# Designing a minibinder against the mouse NOD1 CARD

The surface considered here lies on the CARD domain of mouse nucleotide-binding oligomerization domain-containing protein 1 (NOD1). It is formed mainly by helices from the two ends of the domain and mixes aliphatic, aromatic and polar side chains. All structures and binding outcomes below are computational predictions, not measurements.

Target sequence: GCHSHIKLLKINREHLVTNIRNTQCLVDNLLENGYFSAEDAEIVCACPTKPDKVRKILDLVQSKGEEVSEFFLYVLQQLEDAYVDLRLWLSEI

Starting minibinder: MSRREEVYRAAIRVIEAQGIELSEEDKRLLRSDSVLDFLEEAPGPKSMMLLMIRFAGGDPERLREILREIAAQ

Predicted starting complex, target first:
């Protein structure tokens, strides 16, 4: 569906703010693939806390559209260091 | 077997492999057009289902909430 990836990011905003551990890897991937400009990276860097950095990343990603949102979700699946290891959590329950 | 049934079964296999039990009502929710359309998008139904479970933090109740919000489209 139209905007499905944007919607998934919006639904899970608070979970992402809580569970993203490394914002620099995300910003680097977005820069490297042309989805963030240097100005975007500076805006995130200027945020005073990790939760604020995550919120800014999510706002920027969503505003850039469905393709960028899809890529962001793909990167979250690939980068264990940037996000809580779901496999380890599920092995505890 | 139809493409939509393949998508559904792929999602069910992922959920069950993670040790999550679904009620019959939860399975009906998973079969909704909006949820199946979402699961068919890149990178595909297995990866999308794992991503949703990851967003849920592995919590079955939170996973149901995510599915309900997608289905409400």
């Amino acid at each position: 569906g139209c905007h499905s990836h944007i919607k998934l990011l919006k639904i899970n905003r608070e979970h992402l703010v809580t569970n993203i551990r490394n914002t620099q890897c995300l910003v680097d991937n977005l820069l490297e693939n042309g989805y963030f400009s240097a100005e975007d990276a500076e805006i995130v860097c200027a945020c005073p806390t990790k939760p604020d950095k995550v919120r800014k990343i999510l706002d920027l990603v969503q505003s850039k559209g469905e393709e960028v949102s899809e890529f962001f979700l793909y990167v979250l699946q690939q980068l264990e260091d940037a996000y809580v290891d779901l496999r380890l959590w599920l092995s505890e329950i | 077997m139809s493409r939509r049934e393949e998508v559904y079964r792929a999602a069910i296999r992922v959920i069950e492999a993670q040790g999550i039990e679904l009620s019959e009502e939860d399975k009906r929710l998973l079969r909704s057009d909006s949820v199946l359309d979402f699961l068919e998008e890149a990178p595909g139904p297995k990866s999308m289902m794992l991503l949703m479970i990851r967003f849920a933090g592995g919590d079955p109740e939170r996973l149901r909430e995510i599915l309900r919000e997608i289905a409400a489209q």

The model cannot reliably place this 73-residue helical binder on the target. Each mutant is built on, and compared with, the current lead, which is initially the starting design.

## Binder helix 4 and its surroundings

Mutant 1 swaps binder Gln18 to Phe in helix 1 and Arg54 to Val in helix 4, and it underperforms in silico. Both positions become hydrophobic, but neither design has a dependable binding mode whose contacts could explain the decline.

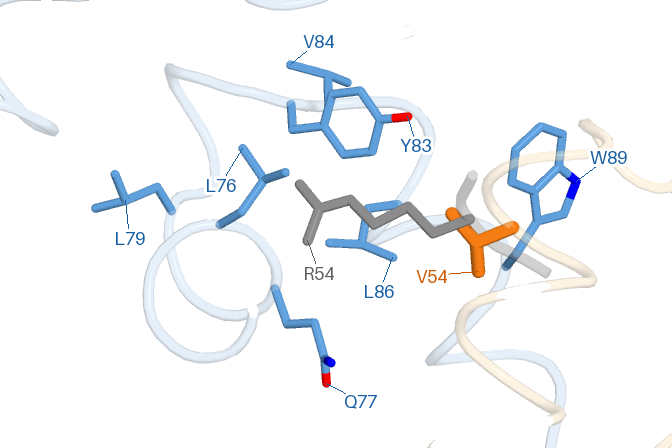
Arg54 to Val, with the old side chain in gray, the new one in orange, and target residues including Leu76, Tyr83 and Trp89 in blue. The close-ups each come from a single predicted structure, whose polar contacts are dashed; the text counts only contacts that most of the models share.

Mutant 2 combines Met52 to Val and Arg54 to Tyr in helix 4 with Ile70 to Phe in helix 5, and is predicted to be tolerated, without benefit. Its placement stays uncertain, and the swaps are dropped.

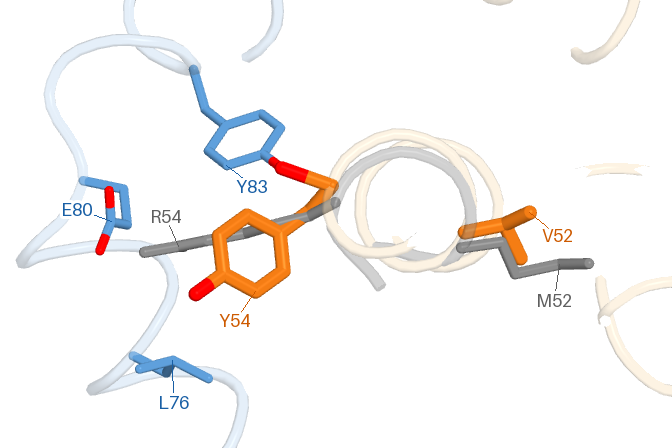
Arg54 to Tyr and Met52 to Val with target Leu76, Glu80 and Tyr83, the old binder overlaid on the new pose.

In mutant 3, Leu50 to Val, Ile53 to Phe and Arg54 to Asn leave predicted affinity about the same. This reworking of helix 4 yields no defined interface and is not kept.

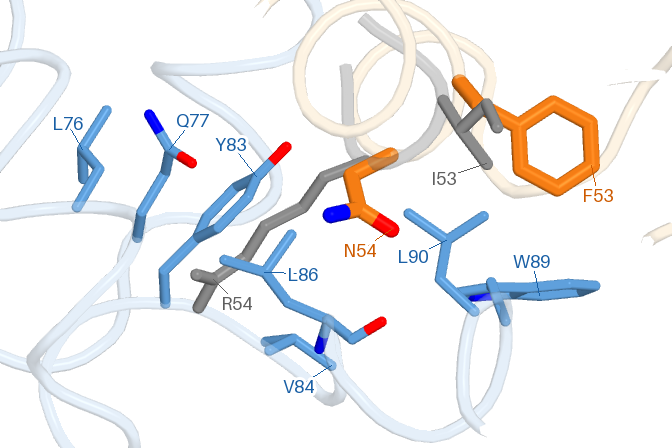
Arg54 to Asn and Ile53 to Phe, with target residues including Tyr83, Leu86 and Trp89.

Mutant 4, with Glu41 to Tyr in helix 3, Met52 to Phe and Arg54 to Tyr, is less likely to bind, by the model. Aromatic rings offer plenty of surface to bury, but these do not settle the binder in any one orientation.

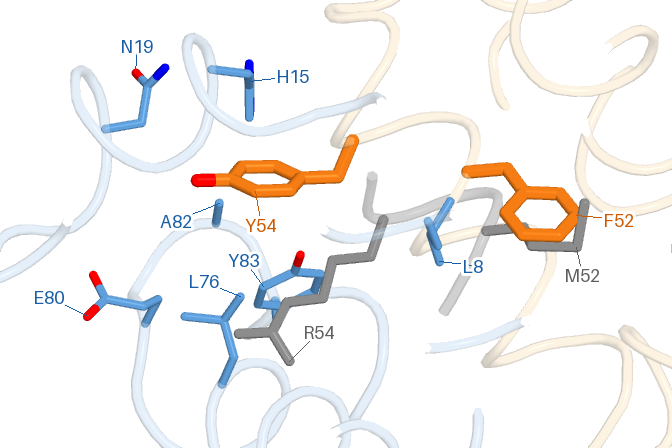
Arg54 to Tyr and Met52 to Phe, with target residues including Leu8, His15 and Tyr83.

Mutant 5 swaps Glu41 to Ala, Leu51 to Gln and Arg54 to Leu, which is expected to reduce affinity. Helix 4 loses one leucine and gains another, and there are no trustworthy contacts to interpret.

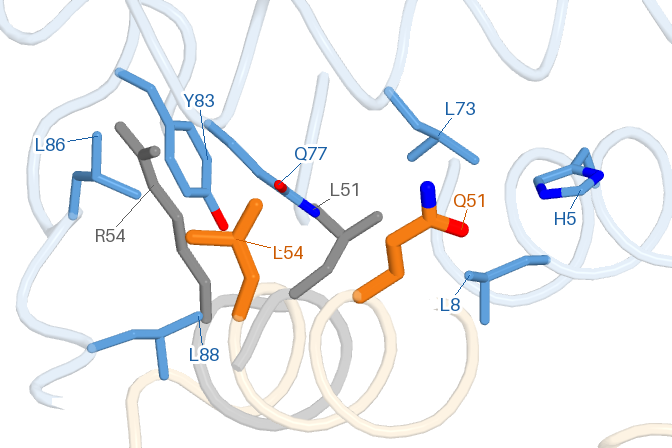
Arg54 to Leu and Leu51 to Gln, with target residues including His5, Leu8 and Leu73.

Mutant 6 joins Arg54 to Leu and Phe55 to Gln with Gly58 to Leu in the following loop, a set predicted to be damaging. Docking remains ambiguous, so the cause is unclear.

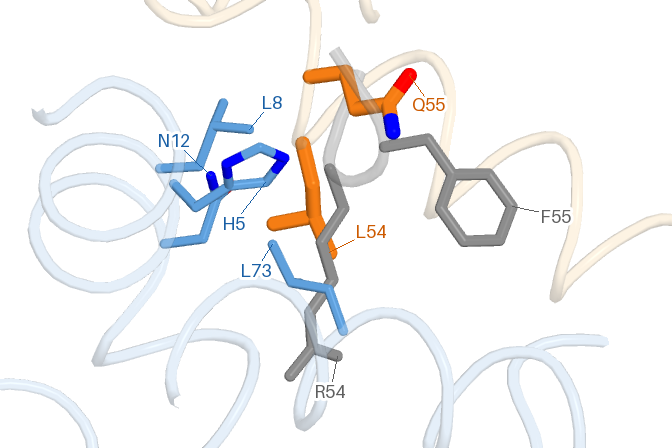
Arg54 to Leu and Phe55 to Gln with target His5, Leu8, Asn12 and Leu73, the old binder overlaid on the new pose.

## Binder helices 4 and 5 and the adjoining loops

Mutant 7 carries Ala42 to Arg in a loop, Ile66 to Glu in helix 5 and Gln73 to Glu at the C-terminus, and underperforms in silico. The added charges bring no well-defined complex, and the starting design remains the current lead.

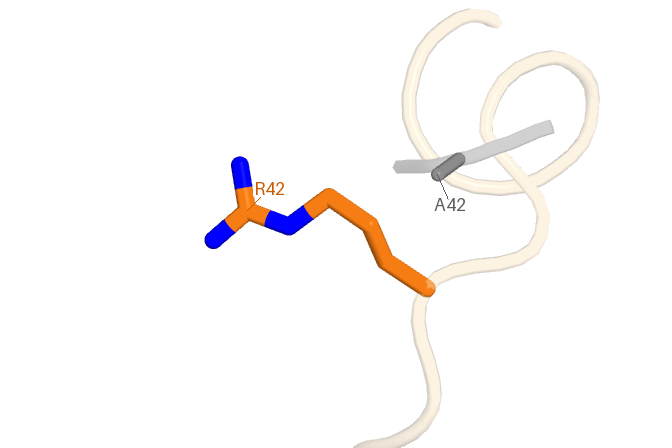
Ala42 to Arg, with the old binder overlaid on the new pose and no target residue near enough to draw.

Mutant 8 swaps Arg54 to Gly, Phe55 to Leu and, in helix 5, Glu69 to Gln, and is expected to enhance affinity greatly. A clear binding mode emerges where there was none. Binder Leu55 rests against target Leu8, Asn12 and Leu73, and binder Gln69 meets target Ile11. Gly54 only grazes target Leu86, Trp89 and Leu90.

Leucine may fit among the target's leucines better than a phenyl ring does, while glycine may spare a hydrophobic patch a bulky, charged neighbor. However, earlier mutants also remove Arg54 without gain, and no single swap can be credited here. All three pass into the current lead.

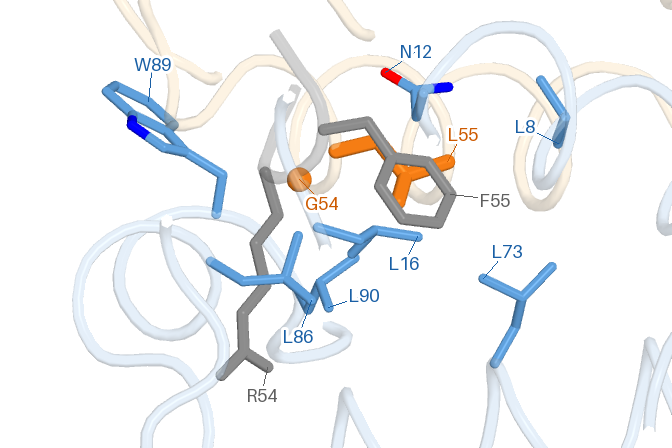
Phe55 to Leu and Arg54 to Gly, with target residues including Leu8, Asn12, Leu73 and Trp89.

In mutant 9, the helix 4 swaps Ser47 to Gln and Leu51 to Phe are predicted to be advantageous. Ser47 has no lasting partner, whereas the longer Gln47 hydrogen-bonds to target Gln77. Leu51 lies against target Leu8 and Leu73, while Phe51 spreads over target His5, Leu73, Tyr74 and Gln77, a partly aromatic surface that plausibly suits a ring.

Elsewhere, binder Met48 gains contact with target Ser4 and His5, and binder Arg62 loses a hydrogen bond to target His15. The two swaps are carried forward together, their separate contributions unknown.

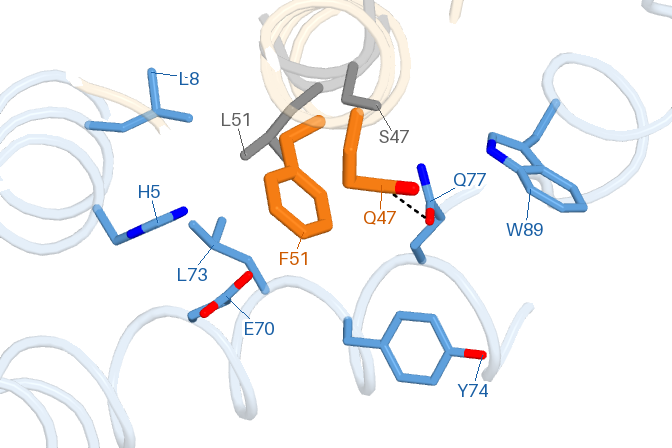
Leu51 to Phe and Ser47 to Gln, with target residues including His5, Leu73, Tyr74 and Gln77.

## The rim along the target's first helix

Mutant 10 makes the binder swaps Pro43 to Leu, Gln69 to Leu and Gln73 to Asp, and is far less likely to bind, by the model. In the current lead, loop residue Pro43 sits against target His5, Gln69 against target Ile11, and Gln73 brushes target Lys7. The mutant can no longer be placed with confidence. Losing proline's rigidity could unsettle the loop before helix 4, but the other swaps may equally be responsible.

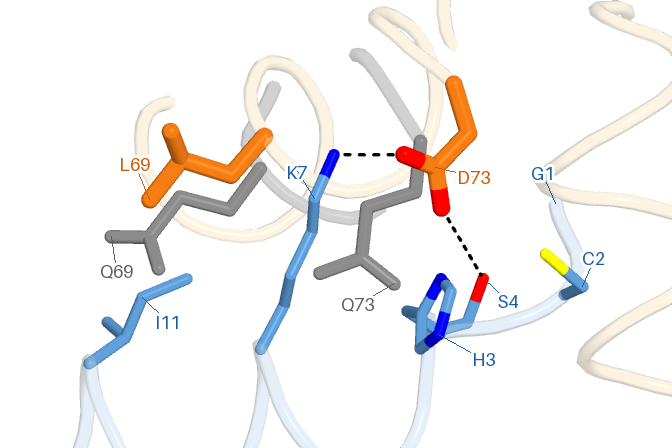
Gln73 to Asp and Gln69 to Leu with target residues including Lys7 and Ile11, the old binder overlaid on the new pose.

Mutant 11, with Ala42 to Ser and Leu50 to Tyr, performs about as well as the current lead in silico. Ala42 skims target Gly1 and Ser4, whereas Ser42 forms a backbone hydrogen bond with target His5. Position 50 stays marginal, keeping slight contact with target Gln77 but not Trp89.

The binder also shifts. Its Glu41 meets target Ser4, its Leu55 reaches Trp89, and its Gly57 makes a backbone hydrogen bond with Arg87. Meanwhile binder Phe38, Met48 and Phe51 part from target Lys7, Ser4 and His5, respectively. Gains and losses appear to cancel, and neither swap is kept.

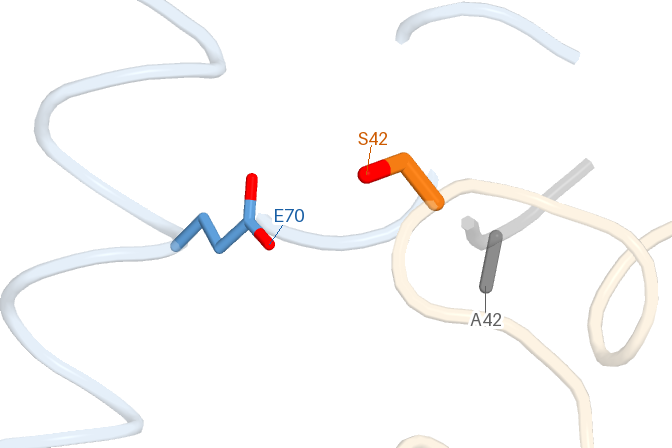
Ala42 to Ser with target Glu70, the old binder overlaid on the new pose.

Mutant 12 swaps Glu21 to Arg in a loop, Ser34 to Ala in helix 3 and Gln73 to Asn, and slightly outperforms the current lead in silico. Positions 21 and 34 have no persistent target contact before or after, and Asn73 brushes target Lys7 as Gln73 does. The contacts do not explain the small gain, but this mutant becomes the current lead.

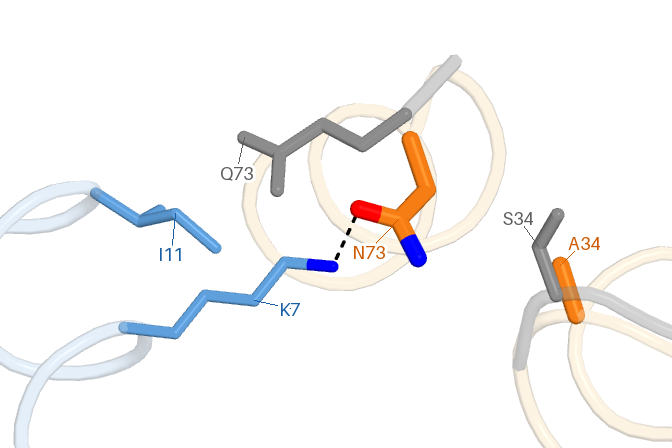
Gln73 to Asn and Ser34 to Ala, with target Lys7 and Ile11.

## The center of the interface

In mutant 13, Phe38 to Met in helix 3 and Leu55 to Thr are predicted to be severely damaging. Met38 keeps the phenylalanine's contacts with target Ser4 and Lys7 and adds Leu8. Thr55 retains the contact with target Asn12 and the backbone hydrogen bond to His15, and adds a hydrogen bond to Asn12. However, it gives up the leucine's packing against target Leu8 and Leu16.

Binder Ile20, Ala42 and Leu50 gain contacts with target Trp89, His5 and Gln77, respectively, while binder Pro43 leaves His5 and Met48 leaves Ser4 and His5. A plausible reading is that new hydrogen bonds do not repay the lost hydrophobic burial, although Met38 may share the blame. Both swaps are discarded.

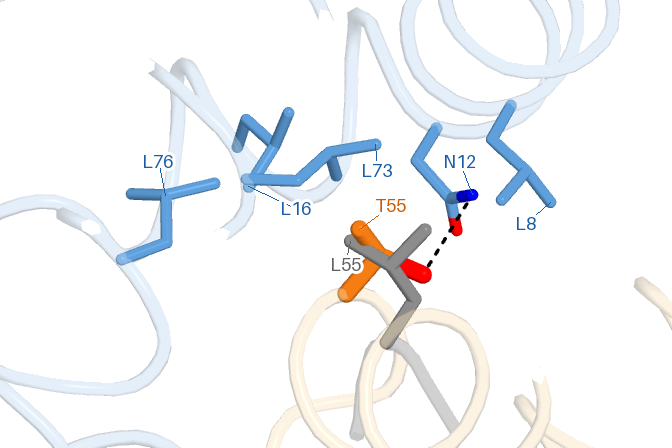
Leu55 to Thr, with target residues including Leu8, Asn12 and Leu16.

Mutant 14 swaps Met48 to Leu and Phe51 to Ala, and is expected to reduce affinity sharply. Leu48 keeps the methionine's contact with target His5 but not Ser4. In place of the ring's broad packing, Ala51 scarcely reaches target Leu8, Leu73 and Gln77. Binder Pro43 also leaves target His5, and binder Gln47 loses its hydrogen bond to Gln77.

Binder Phe38 and Glu41 gain hydrogen bonds to target Ser4, and Phe38 reaches target Leu8, apparently without compensating. The missing ring is a likely cause, though it is not tested alone. The current lead stands.

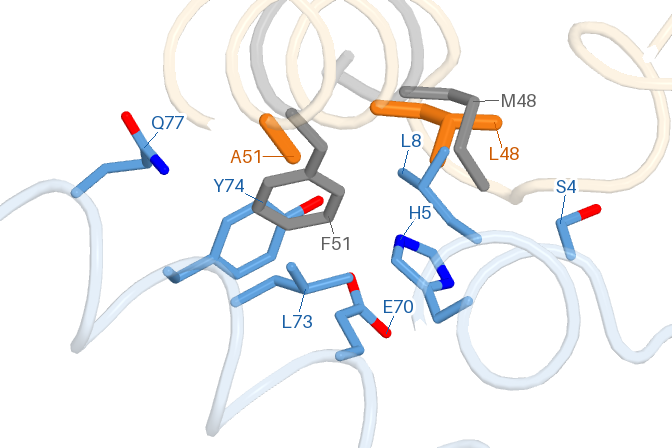
Phe51 to Ala and Met48 to Leu, with target residues including His5, Leu73, Tyr74 and Gln77.

## The edge near the target's C-terminus

Mutant 15 combines Ile12 to Val and Gln18 to Asn in binder helix 1 with Ala71 to Val in helix 5, and predicted affinity is essentially unchanged. None of the old residues engages the target steadily, and of the new ones only Asn18 does, through a hydrogen bond to target Ser91.

Binder Val14 and Ala17 now meet target Ile93, and binder Phe38 meets Leu8, while binder Pro43 and Met48 lose target His5 and Ser4, respectively. The exchange seems to bring no net benefit and is not retained.

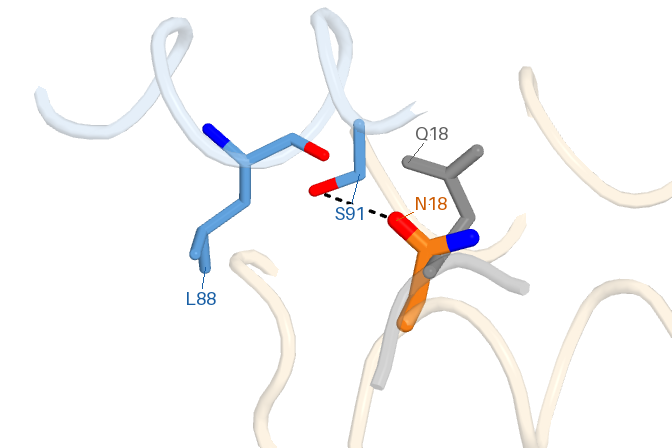
Gln18 to Asn, with target Leu88 and Ser91.

## The interface as a whole

The best design overall is mutant 12, which far outperforms the start in silico and has a confidently predicted interface. It carries Glu21 to Arg, Ser34 to Ala, Ser47 to Gln, Leu51 to Phe, Arg54 to Gly, Phe55 to Leu, Glu69 to Gln and Gln73 to Asn.

Final sequence: MSRREEVYRAAIRVIEAQGIRLSEEDKRLLRSDAVLDFLEEAPGPKQMMLFMIGLAGGDPERLREILRQIAAN

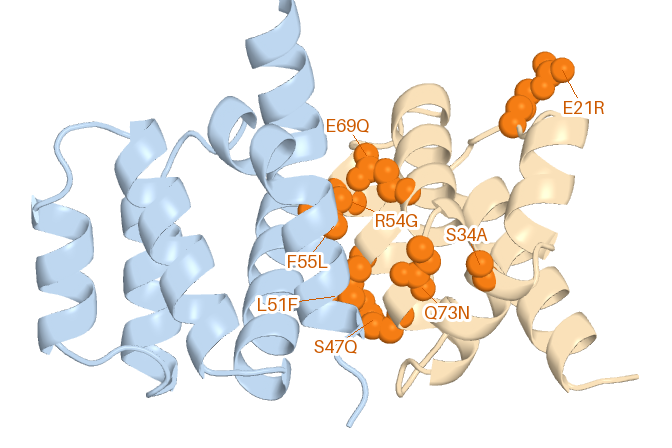
The final complex, with the target in pale blue, the binder in pale orange, and side chains that differ from the start as orange spheres.

The predictions favor a largely hydrophobic face on binder helix 4. It presents an aromatic ring at position 51 to target His5, Leu73, Tyr74 and Gln77, and a leucine at 55 to target Leu8, Asn12 and Leu16. Binder Met48 and Met52 extend this face over target Ser4, His5 and Leu8, with glycine alongside at 54.

Polar side chains flank that center: in the final model, binder Gln47 hydrogen-bonds to target Gln77, and binder Arg62 to target Asn12 and His15. Binder Phe38, Glu41, Pro43, Ile66 and Gln69 complete the coverage of the target's N-terminal segment.

Because the swaps come in groups, these preferences are inferences. The predictions argue against small or polar side chains at binder positions 51 and 55, and against replacing Pro43, Gln69 and the C-terminal residue together. They favor preserving the central packing over trading it for extra hydrogen bonds or contacts at the rim.